Molecular recognition of a carboxypeptidase regulatory-like domain by a minibinder

The binder covers a patch of strands and adjoining loops on a carboxypeptidase regulatory-like domain-containing protein from Pirellulaceae. Methionines and a phenylalanine give this surface a nonpolar character, with polar and charged side chains among them. The binder has 64 residues in three helices and lays the first helix across the patch.

Target sequence: MKFYSTLMGTLLVACLLATTGCGEKAPEGYSVSGTVSHKGSPVSRGTIMFAPDASAGNSGPAMMYQIVDGKYQENPEDPKRHKGGAYQVRINGFDGNADPGAELPMGKPLFKEYTTKVELPTSDAPNTDFEIKK

Starting binder sequence: DELSEQQKILFEYIYQLALVELYEQGKLNKKISDKIAKKAYKYIIKHNPDPEEARDIVDEIIKQ

All structures here are models, and the effects on binding are computed estimates that no experiment has tested. Each variant mutates the working design, the best binder so far, and is compared with it.

The first variant combines E to D at position 12 with L to M at position 19 and is predicted to weaken binding greatly. Binder E12 forms a salt bridge with target R45 and lies against T47 and M106; the shorter aspartate retains only the hydrogen bond to target Q66. Methionine shifts from target P105 to F94 and L104. Lost reach at position 12 is a plausible cause, although the mutations are not separated.

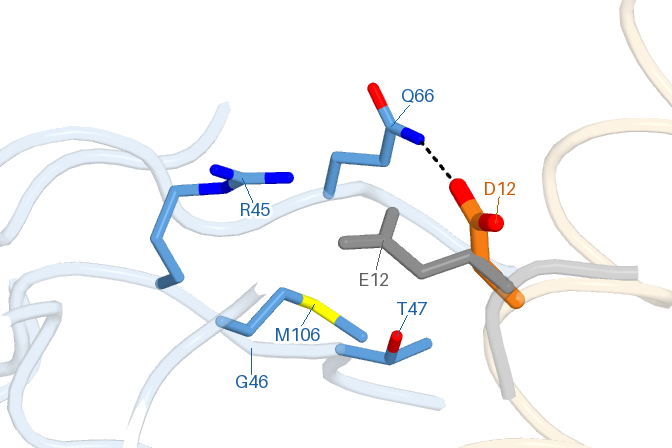
E to D at position 12 near target R45, T47, Q66 and M106, with the old side chain gray, the new one orange and target residues blue. Dashes in these pictures mark polar contacts in a single prediction; the description keeps to bonds found in a majority of the models.

E to W at position 52 is computed to be unfavorable. The glutamate, on the third helix, rests on target A51 and A62. Tryptophan reaches target M49, Q88 and R90, but neither it nor binder P51 now touches A62. The large ring may disturb how this helix sits.

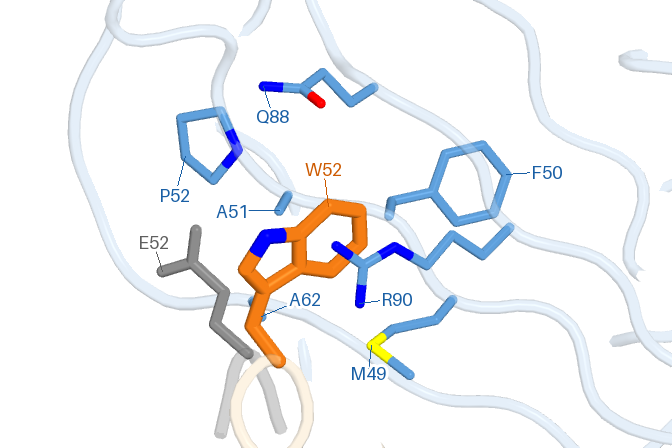
E to W at position 52 near target M49, A51, A62, Q88 and R90.

A variant with Q to R at position 16 and R to G at position 55 scores far below the working design. Arginine keeps the glutamine's contacts with target F94 and M106, while glycine gives up a marginal contact with target R90. A charge beside nonpolar groups could be costly, as could a flexible glycine within the third helix.

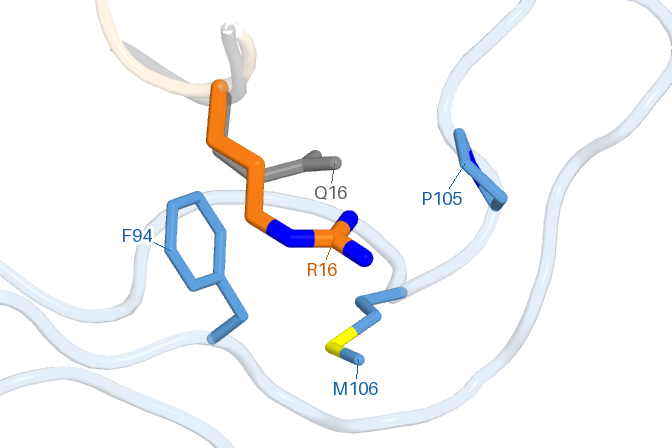
Q to R at position 16 near target F94, P105 and M106.

Together, Y to F at position 13 and Q to D at position 16 are expected to hurt. Phenylalanine stays on target T47 and M64 and adds N92, but lacks the hydroxyl that bonds to target E113. Aspartate remains against target F94 and M106, which offer little compensation for stripping water from a carboxylate.

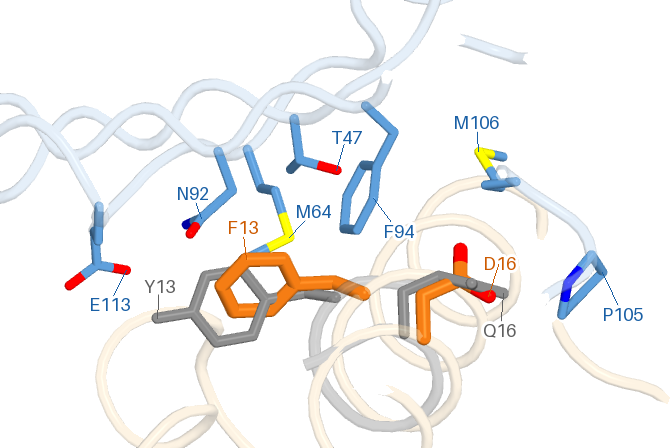
Y to F at position 13 and Q to D at position 16 near target T47, M64, F94, M106 and E113.

The combination of E to P at position 5 and E to A at position 52 is predicted to be beneficial. Proline, which helices tolerate in their first turn, rests on target D78, where the glutamate only grazed. Alanine makes little contact, and nearby binder D50 gains a hydrogen bond to the backbone of target A62. Either less repulsion near D78 or better seating at A62 could be responsible. Both mutations enter the working design.

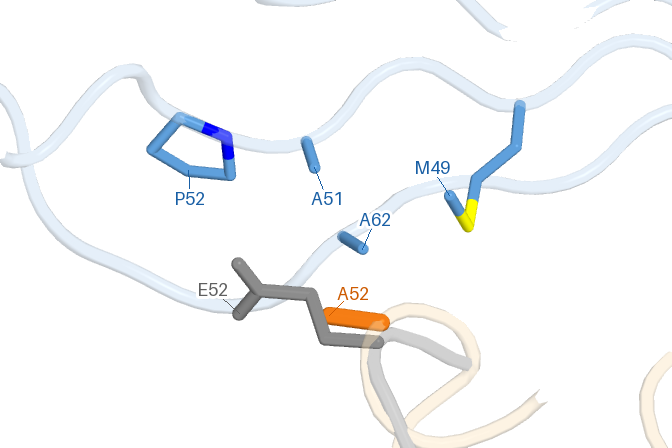
E to A at position 52 near target M49, A51 and A62.

Q to D at position 6, paired with I to T at position 9, is predicted to weaken binding. Aspartate adds a salt bridge with target K80 but brings its charge close to target D78. Threonine keeps the isoleucine's contacts with target M64, Y65 and Q66 while placing a hydroxyl in a previously hydrocarbon spot. Either penalty might outweigh the salt bridge.

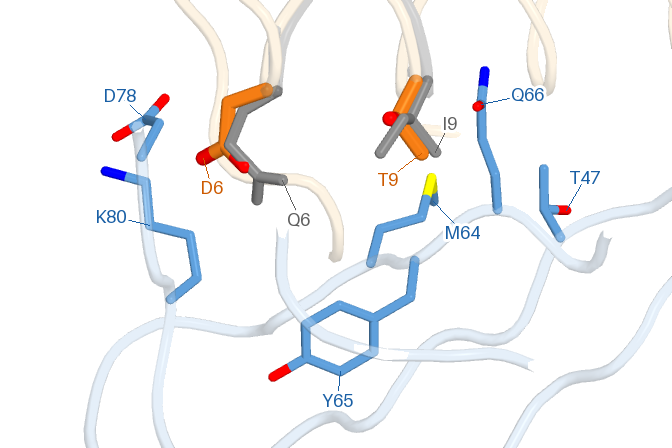
Q to D at position 6 and I to T at position 9 near target M64, Y65, Q66, D78 and K80.

Q to S at position 6, paired with I to V at position 9, is predicted to strengthen binding. Serine keeps the glutamine's contact with target K80 and adds hydrogen bonds to target D78 through its side chain and backbone. Valine, shaped like threonine but nonpolar, still covers target M64, Y65 and Q66. A neutral donor appears to suit the aspartate, though the credit belongs to the pair. Both mutations are kept.

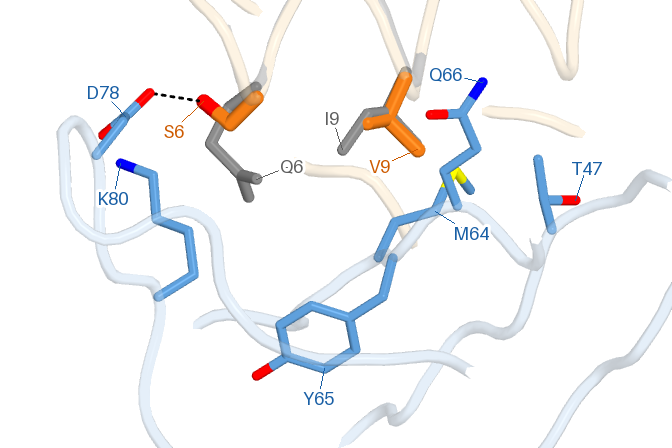
Q to S at position 6 and I to V at position 9 near target M64, Y65, Q66, D78 and K80.

L to A at position 28 is predicted to be neutral and is not adopted. This loop residue touches target E103 in either form. Binder K30 loses its contact with that glutamate while binder S33 gains a hydrogen bond to it, so the leucine's bulk seems dispensable.

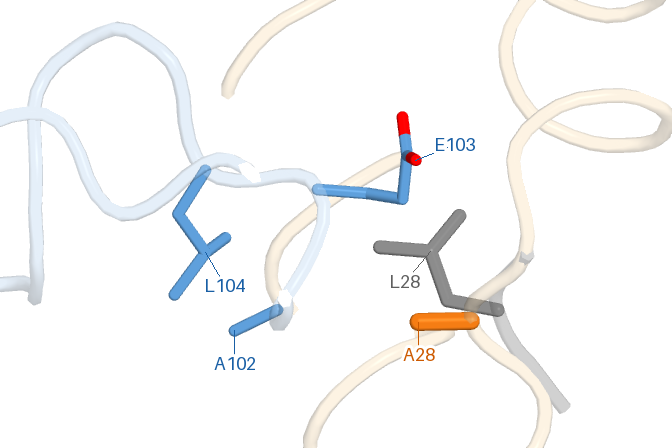
L to A at position 28 near target A102, E103 and L104.

Introducing V to L at position 9 and L to R at position 17 is computed to be strongly unfavorable. Leucine extends to target T47, and arginine replaces packing against target N92 with a hydrogen bond. Meanwhile binder S6, L10 and E12 lose contact with target K80, M64 and T47, respectively. The larger side chains may unseat the first helix.

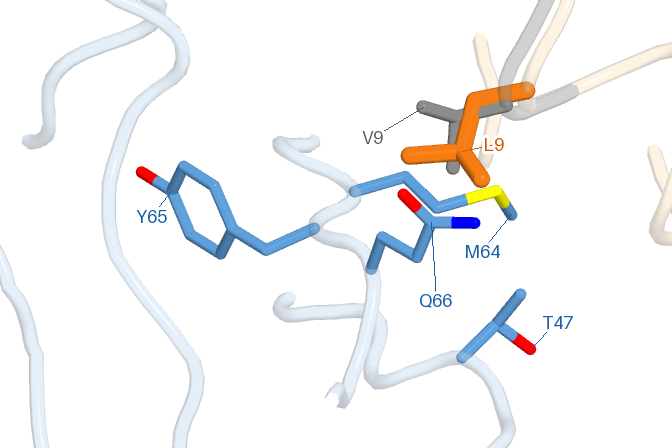
V to L at position 9 near target T47, M64, Y65 and Q66.

With Y to F at position 13 and L to F at position 17, the variant scores level with the working design, which stays unchanged. Binder F13 loses the hydrogen bond to target E113 and gains contact with N92, while binder F17 extends from target N92 to F94. Binder R55 forms a salt bridge with E113. Aromatic rings seem tolerated here, without net benefit.

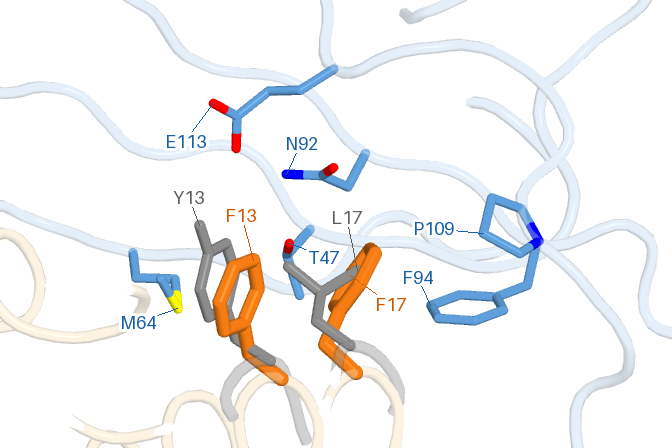
Y to F at position 13 and L to F at position 17 near target T47, M64, N92, F94 and E113.

K to R at position 30 and S to I at position 33, made together, are predicted to be highly deleterious. On the second helix, arginine touches target E103 as lysine does, and isoleucine, like serine, only brushes it. These contacts do not explain the result, although binder L10, E12 and L17 each lose some packing, suggesting an indirect shift of the first helix.

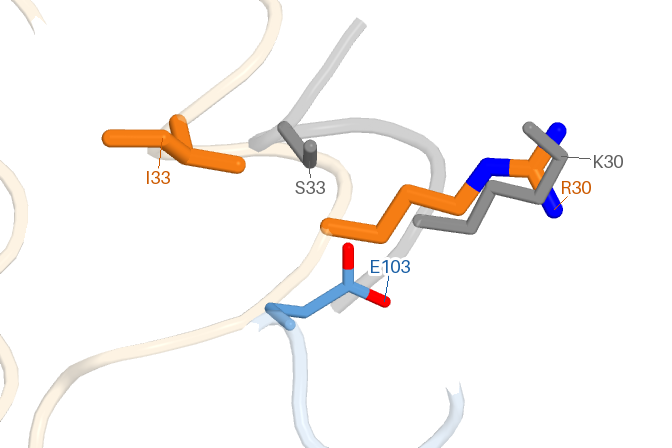
K to R at position 30 and S to I at position 33 near target E103.

D to Y at position 50 is expected to hurt. The aspartate, in the loop before the third helix, lies against target A62 and hydrogen-bonds to its backbone. Tyrosine finds no lasting contact, so the loss of this short polar anchor probably accounts for the decline.

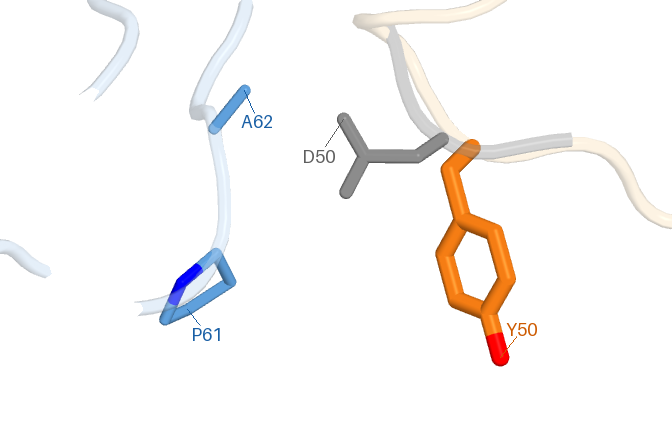
D to Y at position 50 near target P61 and A62.

Q to N at position 16 is computed to make little difference, and glutamine stays. The shorter amide still lies against target F94 and M106. Since both variants with a charge here score lower, neutrality may matter more than length, though each of those carries a second mutation.

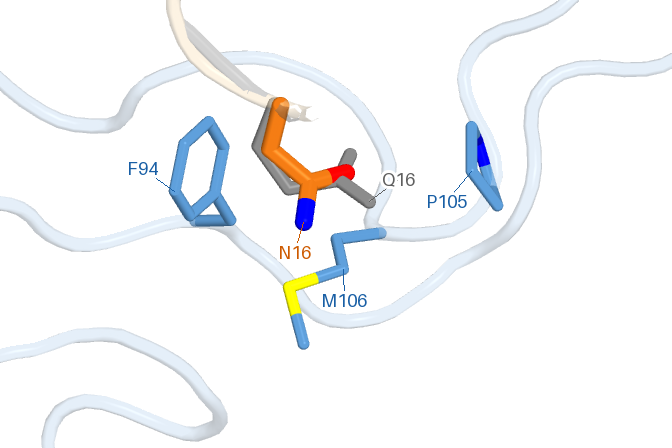
Q to N at position 16 near target F94, P105 and M106.

L to N at position 19 is computed to be favorable. Asparagine exchanges the leucine's packing on target P105 for a hydrogen bond to the backbone of target E103. Binder Y15 takes over the contact with P105, and binder Q16 bonds to the backbone of target M106 and G107. The gain likely comes from satisfying the polar main chain of this loop. The mutation joins the working design.

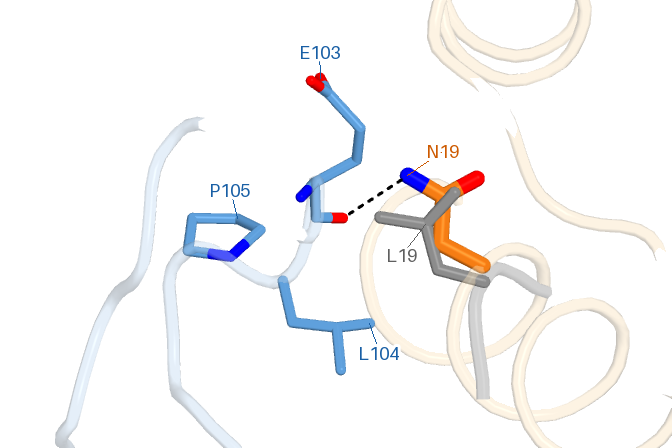
L to N at position 19 near target E103, L104 and P105.

Y to F at position 13, on its own, is predicted to be neutral and is not retained. In this background the tyrosine has no hydrogen bond to target E113 to lose. Phenylalanine preserves packing on target T47 and M64 and reaches N92, while binder L17 loses its contacts. The hydroxyl appears unimportant, which suggests that aspartate 16 is the liability in the earlier pairing.

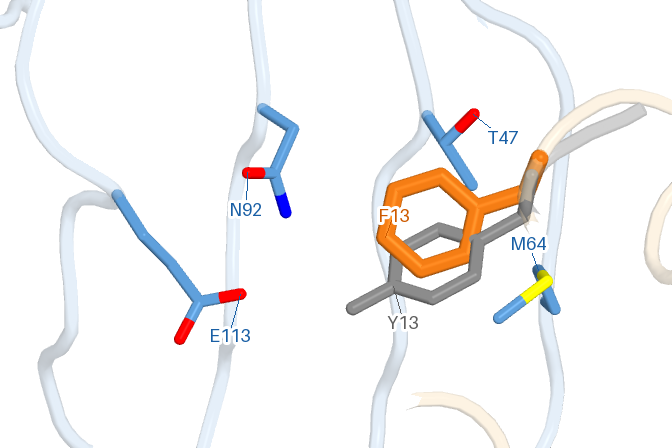
Y to F at position 13 near target T47, M64, N92 and E113.

L to K at position 10 scores about even with the working design, and leucine remains. Leucine rests on target M64, whereas lysine hardly reaches it. Other binder residues also cover that methionine, which may make this contact redundant.

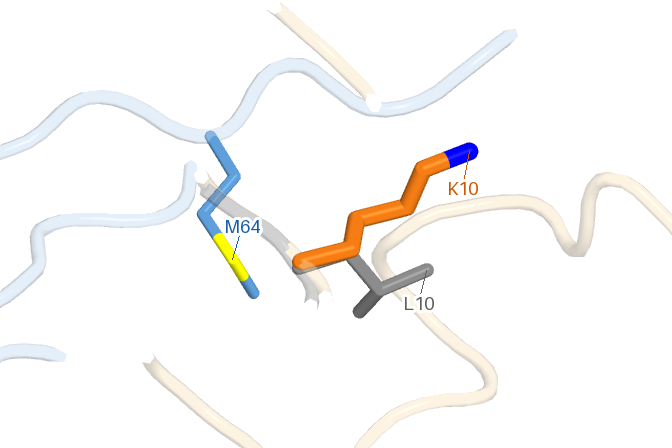
L to K at position 10 near target M64.

The best design overall carries P5, S6, V9, N19 and A52. It scores far above the starting binder, and its interface is modeled with confidence.

Final binder sequence: DELSPSQKVLFEYIYQLANVELYEQGKLNKKISDKIAKKAYKYIIKHNPDPAEARDIVDEIIKQ

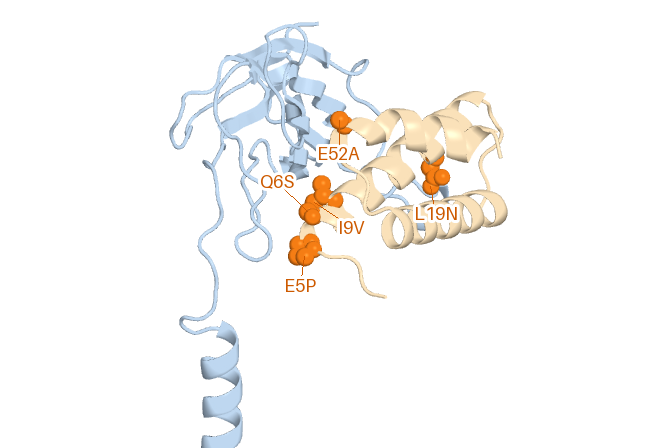
The final complex, with the target pale blue, the binder pale orange and side chains that differ from the start as orange spheres.

The predictions favor a first helix with nonpolar packing over the target's strands and neutral hydrogen-bonding groups toward its loops. Binder position 9 suits a compact hydrophobe on target M64, position 13 an aromatic ring over target T47 and M64, and position 17 leucine or phenylalanine by target N92 and F94. Glutamate remains the choice at position 12, bonded to target Q66, although the final model lacks its initial salt bridge. Binder P5 and S6, each introduced with another mutation, suit target D78. Amides at binder positions 16 and 19 engage the target backbone from E103 to G107, while binder D50 holds target A62, with a small residue nearby at position 52. Positions 10 and 28 appear permissive.

The models disfavor bulky aromatics at binder positions 50 and 52. On the weaker evidence of paired mutations, they also argue against charge at positions 16 and 17, aspartate at 6 or 12, threonine or leucine at 9, glycine at 55, and larger residues at 30 and 33.